The target is a YolD-like protein from Domibacillus.

Target sequence: MPKPPMNDTISIYDPITGGPEYVEQPLVDDYGRPKVREPRKSKARVQPEVKMITTSDGETFESHLAIDVPPETFVQRGQEIKWTDRFGQEVKGRIGEIDETLNFSGTKVYFRTVYTGKAPPR

Starting binder: SRRFTPAQRRIARELRRALLEGGARDPWLGNNFRDFMKRDRRLMLLVRRAMSRREQARFGDAIDEGDFDRAARIVDEAEAAA

Folding the sequences together gives this model.
Amino acid sequence: MPKPPMNDTISIYDPITGGPEYVEQPLVDDYGRPKVREPRKSKARVQPEVKMITTSDGETFESHLAIDVPPETFVQRGQEIKWTDRFGQEVKGRIGEIDETLNFSGTKVYFRTVYTGKAPPR
Amino acid sequence: SRRFTPAQRRIARELRRALLEGGARDPWLGNNFRDFMKRDRRLMLLVRRAMSRREQARFGDAIDEGDFDRAARIVDEAEAAA
């Protein structure tokens, strides 16, 4: 199966939710930042790529990373991503859009590409 | 079979070139494979209409295995059999 060279590692942060059993809301810290679980690590192909992305909701954002991940890696819009580049600099972003590369028949996902924008300050 | 029109024969040769000489040959330079699978999907869909279900399945298997040379040969064989 075609797969991109997955020579990078990313950390994916899932928000912690809580509240009444009928309504689930993201928990936040004292600065309004979402509380998150311990990060999930994934192999990835990280490409610094500046691109204007239009979401399915019609919103636009400036993406600074295009990140290919294996199809088994769970990704969802709103998750925070952290990547340490080859110079040791920490790059953070929030998944704003997710794209799939499908096989010829459209029945399998070869890999997903996530596009990240700026995360809110922590 | 008389499945391939002259237009479909031209599209098949364009797809063959994309498989052998275009972005699929160096798929991980930049976004070449992703762009091939998205941008050239129209070519694949048009040629697919001229291929039998067996030919389509064999082509899909070659792509799944990353065997672009075999994928190109399958298109050539389907055109030749037409």

All structures and outcomes here are computed rather than measured, with each effect drawn from comparing predicted interfaces.

The first step applies Trp28Phe/Gly30Phe/Arg34Ala to the starting binder, our initial reference, and the variant ranks lower. The binder's loop residue Trp28 originally lies against target Pro2, Lys3, Pro4, Pro5 and Phe111. Phe28 finds no lasting contact, while Phe30 takes over most of that patch. Both positions lose their backbone hydrogen bonds to target Arg45, and binder Phe33 loses target Tyr110 and Phe111, suggesting that the relocated ring unsettles its surroundings.

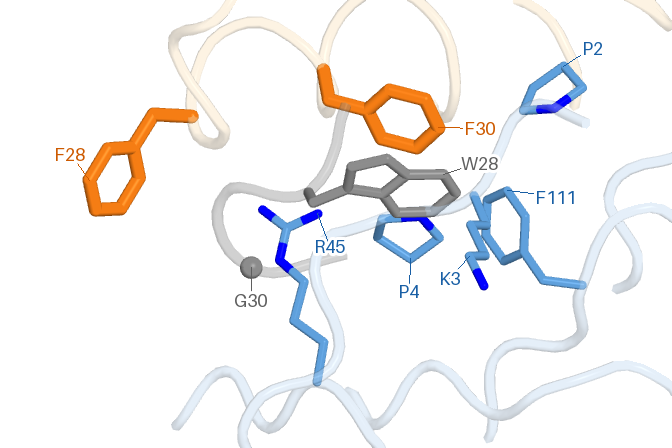
Trp28Phe/Gly30Phe, with old side chains in gray, new ones in orange, and target Pro2, Lys3, Pro4, Arg45 and Phe111 in blue. Throughout, dashed lines are the polar contacts of just the one model drawn; the description keeps to bonds found in a majority of the models.

With Trp28Phe/Phe33Thr/Gly60Met, the modelled interaction gets much weaker. In the reference, Phe33 on helix 2 nestles among target Pro2, Thr101, Tyr110 and Phe111. The variant cannot be placed reliably, so its contacts are unknown, but shrinking two aromatic residues probably removes too much nonpolar surface.

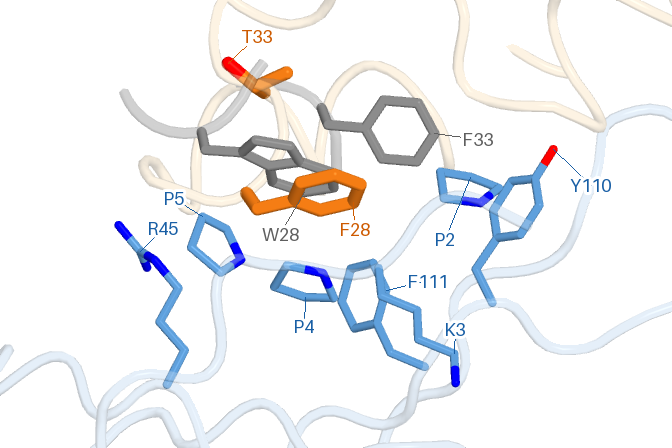
Trp28Phe/Phe33Thr beside target Pro2 to Pro5, Tyr110 and Phe111.

Phe33Arg/Arg34Leu/Gln56Arg is expected to reduce affinity sharply. No dependable complex emerges. Arginine would bring a charge into the largely nonpolar site of binder Phe33, and Leu34 cannot keep the hydrogen bond from Arg34 to target Tyr115. Either change could contribute.

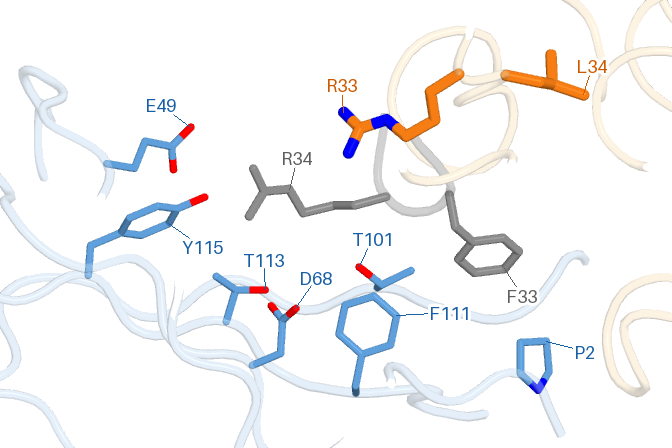
Phe33Arg/Arg34Leu with target Pro2, Thr101, Phe111 and Tyr115.

Next, Trp28Gln/Arg41Ile ranks far below the reference, with an uncertain binding mode. Binder Arg41 only grazes target Asn103 and Phe104, so suspicion falls mainly on position 28, where a flexible amide replaces a broad ring suited to the target's prolines.

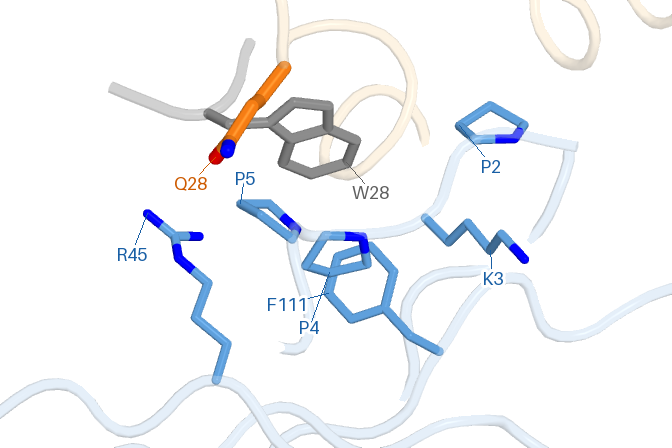
Trp28Gln near target Pro2 to Pro5, Arg45 and Phe111.

On helix 3, Ile63Lys/Asp64Gln greatly weakens the modelled interaction and leaves the binder's position unresolved. In the reference, Asp64 hydrogen-bonds to target Tyr110 and pairs backbone to backbone with target Met1, while Ile63 brushes target Pro2 and Tyr110. Adding a positive charge and removing a negative one may be unwelcome near target Lys108.

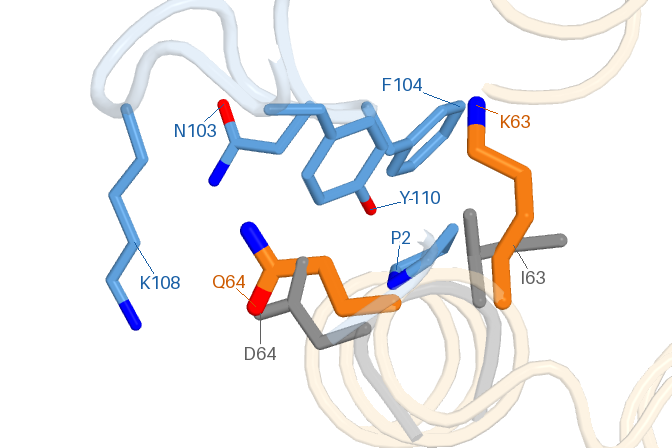
Ile63Lys/Asp64Gln with target Pro2, Phe104, Lys108 and Tyr110.

Arg41Glu/Glu65Val ranks much lower and yields no trustworthy arrangement. The contacts do not explain this: binder Arg41 meets the target only lightly, and Glu65 has no consistent partner there.

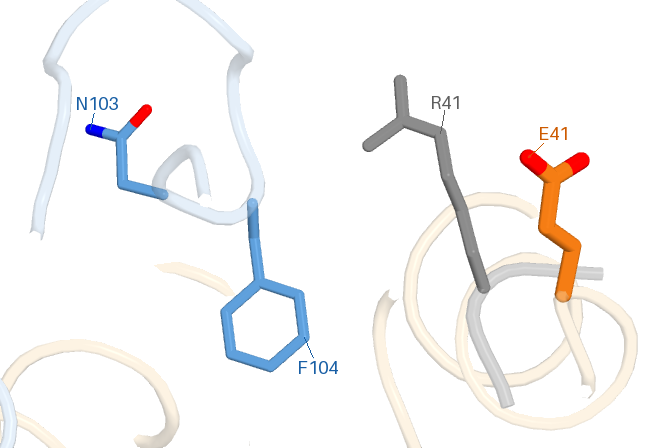
Arg41Glu beside target Asn103 and Phe104.

Predicted affinity falls steeply with Leu29Val/Phe33Ala/Arg41Asn. Binder Leu29 and Arg41 are marginal contacts, whereas Phe33 sits against the target's aromatic pair, Tyr110 and Phe111. The new geometry is uncertain, but alanine would presumably leave that space unfilled.

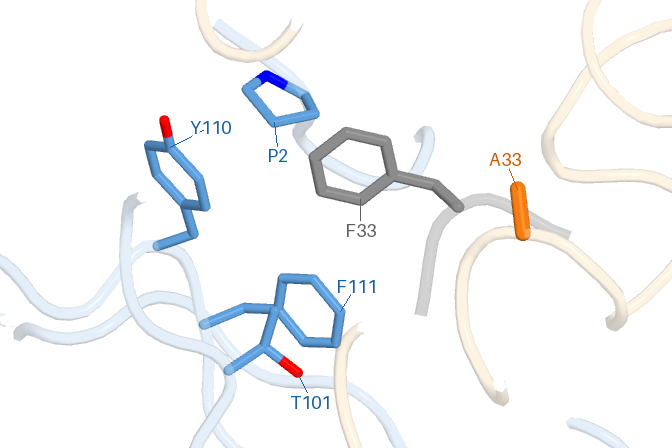
Phe33Ala among target Pro2, Thr101, Tyr110 and Phe111.

The double mutation Phe33His/Arg48His ranks far lower, without a reliable fit to the target. Histidine keeps a ring at binder position 33, though a smaller and more polar one. At position 48 it may fall short of target Phe104, which the long Arg48 reaches.

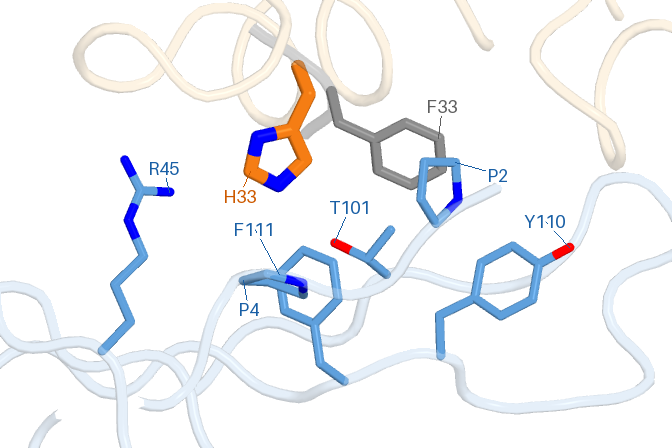
Phe33His with target Pro2, Thr101, Tyr110 and Phe111.

After Asn31Phe/Phe33Leu, the modelled interaction is much weaker and the complex poorly defined. Phenylalanine cannot reproduce the hydrogen bond from binder Asn31 to target Gln47, and Leu33, although nonpolar, lacks a flat aromatic face. This step cannot separate the two effects.

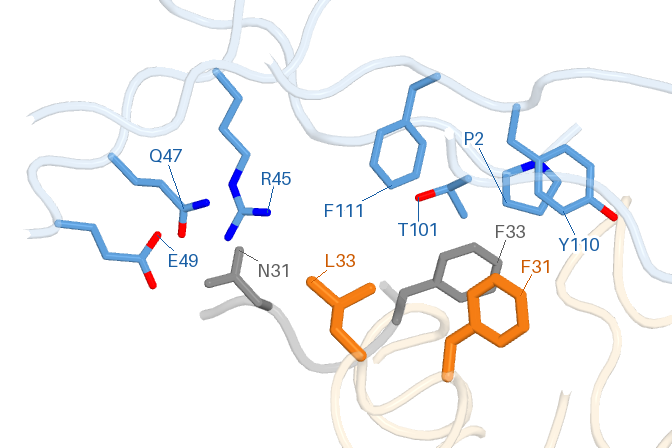
Asn31Phe/Phe33Leu near target Gln47, Tyr110 and Phe111.

Trp28Tyr/Arg48Tyr is expected to reduce affinity greatly, and no clear placement is found. Tyrosine may cover the target's proline stretch less well than Trp28 does, or its hydroxyl may fit poorly at binder position 48, beside target Phe104.

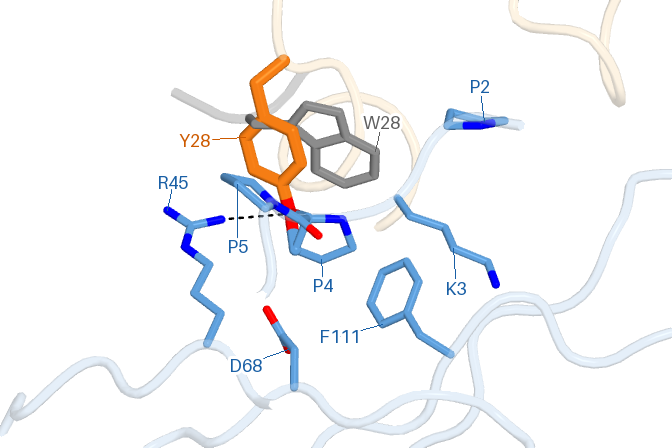
Trp28Tyr alongside target Pro2 to Pro5, Arg45 and Phe111.

With Arg39Glu/Arg48Phe on helix 2, the modelled interaction gets stronger, and this variant becomes the reference. Position 39 has no regular target contact before or after. Phe48 rests on target Phe104 as Arg48 did, but binder Met37 and Arg41 now join it, with Met37 also reaching target Asn103. A fully nonpolar ring plausibly helps the helix close around this target loop, although neither mutation is tested alone.

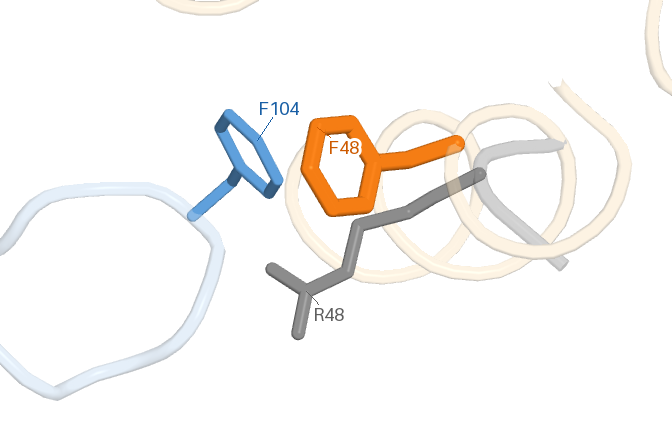
Arg48Phe next to target Phe104.

Against the new reference, Ala12Gly/Phe48His ranks far lower, and its orientation is uncertain. Histidine is probably a poorer partner than phenylalanine for target Phe104. Binder Ala12 makes no lasting target contact, but glycine there could loosen helix 1.

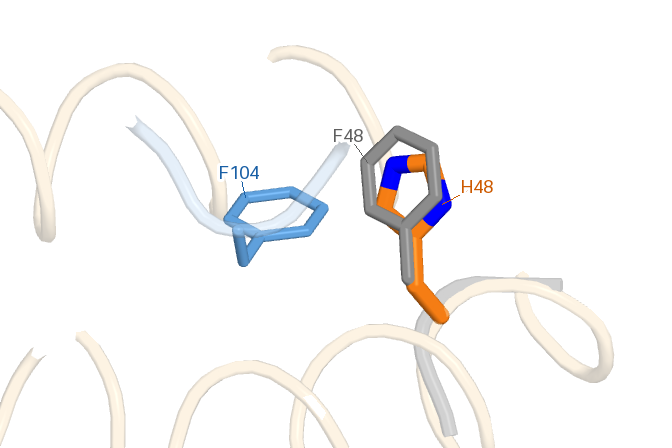
Phe48His next to target Phe104.

Asn32Arg/Ile74Val/Ala81Arg is expected to reduce affinity. None of these binder positions, on helices 2 and 4, engages the target steadily in either version, so the contacts offer no explanation.

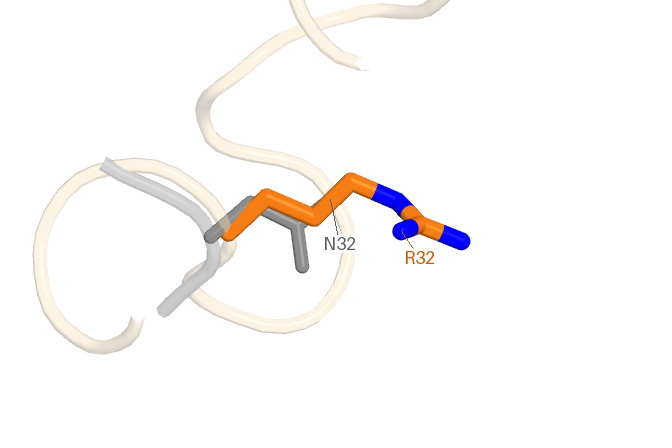
Asn32Arg, with no target residue close enough to draw.

Gly23Ala/Leu29Glu/Ala57Asp ranks higher, and all three mutations pass into the reference. Binder Leu29 gives up a glancing contact with target Arg45, and none of the new residues gains a steady one. Alanine may stabilize helix 1 better than glycine, but the interface itself does not account for the gain.

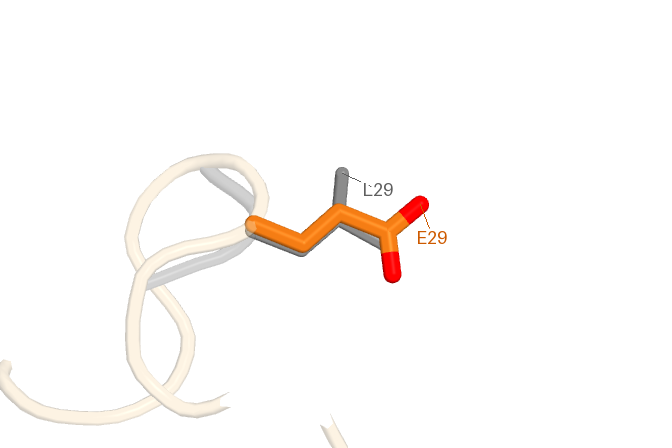
Leu29Glu, with no target residue near enough to show.

Asn31Thr/Lys38His/Met44Leu makes the modelled interaction far weaker, leaving no credible complex. Three binder contacts are at stake: Asn31 hydrogen-bonds to target Gln47, Lys38 forms a salt bridge with target Asp99, and Met44 leans on target Phe104. The replacements may lack the reach, charge or shape to maintain them.

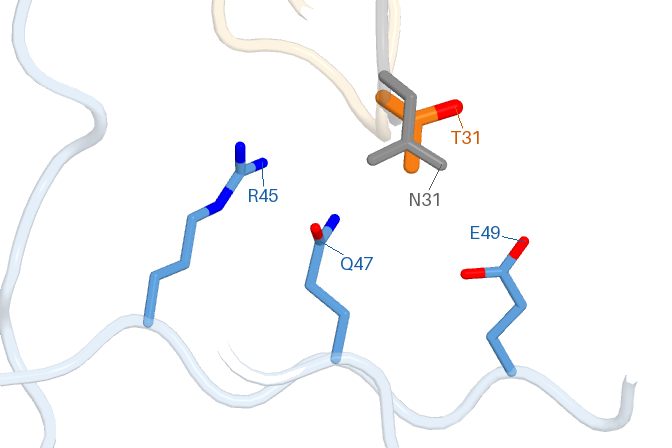
Asn31Thr near target Arg45, Gln47 and Glu49.

Arg34Gln/Gly66Val is expected to enhance affinity greatly and gives the next reference. Binder Arg34 hydrogen-bonds to target Tyr115 but sits near the like charge of target Lys51. Neutral Gln34 instead settles against target Thr101 and Phe111. In a binder loop, Val66 adds a nonpolar contact with target Pro2 that glycine lacks. Relief of repulsion, added packing or both could be responsible.

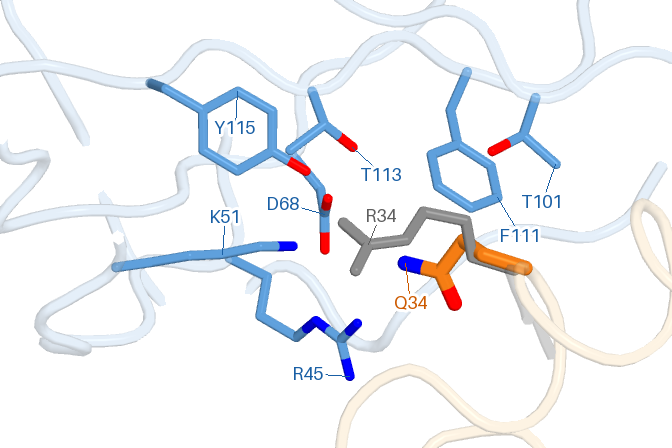
Arg34Gln among target Lys51, Thr101, Phe111 and Tyr115.

Gln34Arg/Val47Ile leaves the ranking essentially unchanged, so the reference keeps Gln34 and Val47. Arg34 recovers both its bond to target Tyr115 and its closeness to target Lys51, while position 47 stays out of steady contact. This suggests that Val66 supplies much of the preceding gain, unless Ile47 masks a cost of arginine.

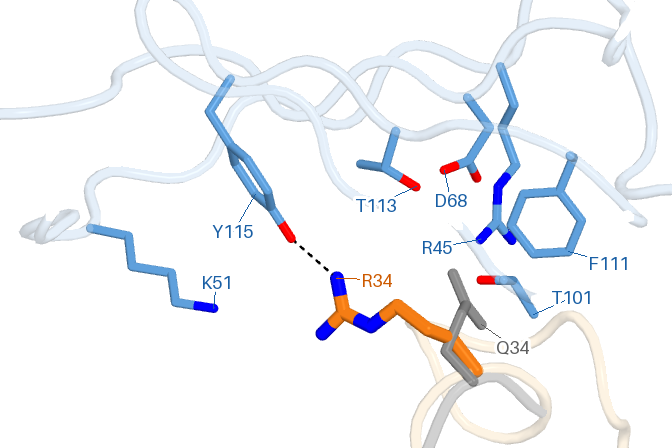
Gln34Arg among target Lys51, Thr101, Phe111 and Tyr115.

Gly30Leu/Met37Trp ranks much lower and cannot be positioned with confidence. Binder Gly30 makes a backbone hydrogen bond to target Arg45, which a side chain may disturb, as Phe30 seems to in the first step. Tryptophan may also be too bulky where Met37 fits against target Asn103 and Phe104.

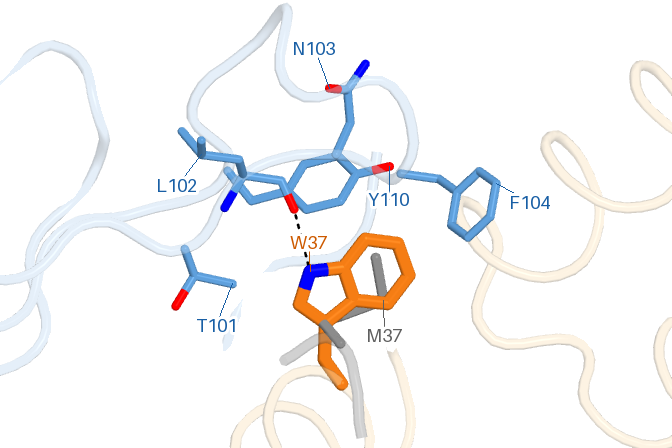
Met37Trp beside target Thr101, Asn103 and Phe104.

The best design carries Gly23Ala/Leu29Glu/Arg34Gln/Arg39Glu/Arg48Phe/Ala57Asp/Gly66Val. It ranks far above the start, and its interface is predicted with confidence.

Final binder: SRRFTPAQRRIARELRRALLEGAARDPWEGNNFQDFMKEDRRLMLLVFRAMSRREQDRFGDAIDEVDFDRAARIVDEAEAAA

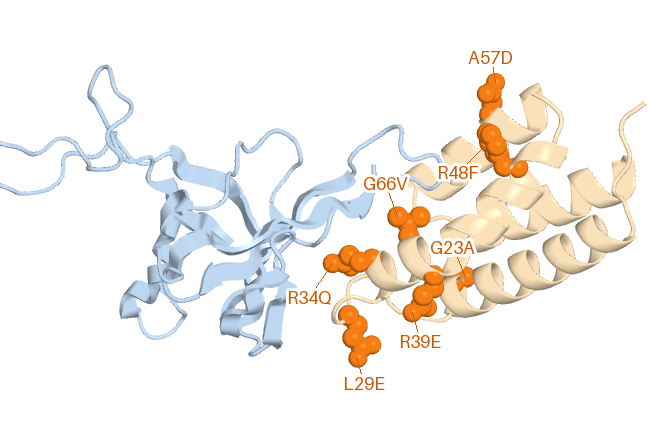
The whole final complex, with the target in pale blue, the binder in pale orange and side chains that differ from the start as orange spheres.

The predictions favor a binder that covers two nonpolar areas of this target. The first combines the target's N-terminal prolines with its strand residues Thr101, Tyr110 and Phe111. Here the preferred binder residues are a broad tryptophan at 28, phenylalanine at 33 and a small nonpolar valine at 66, with either glutamine or arginine apparently acceptable at 34. The second is target Phe104, surrounded by binder Met37, Arg41, Met44, Leu45, Phe48, Phe59 and Ile63. This site favors mostly hydrophobic side chains, with Arg41 adding a hydrogen bond to the target backbone.

Polar contacts frame these areas. Binder Trp28 and Gly30 make backbone hydrogen bonds to target Arg45, Asn31 bonds to target Gln47, Lys38 pairs with target Asp99, and Asp64 engages target Met1, Lys108 and Tyr110.

The predictions disfavor variants that shrink or replace the rings at binder positions 28 and 33, put histidine or tyrosine at 48, add bulk at 30 or 37, or give up Asn31, Lys38, Arg41 or Asp64. Because every step combines mutations, each of these single-position preferences remains an inference.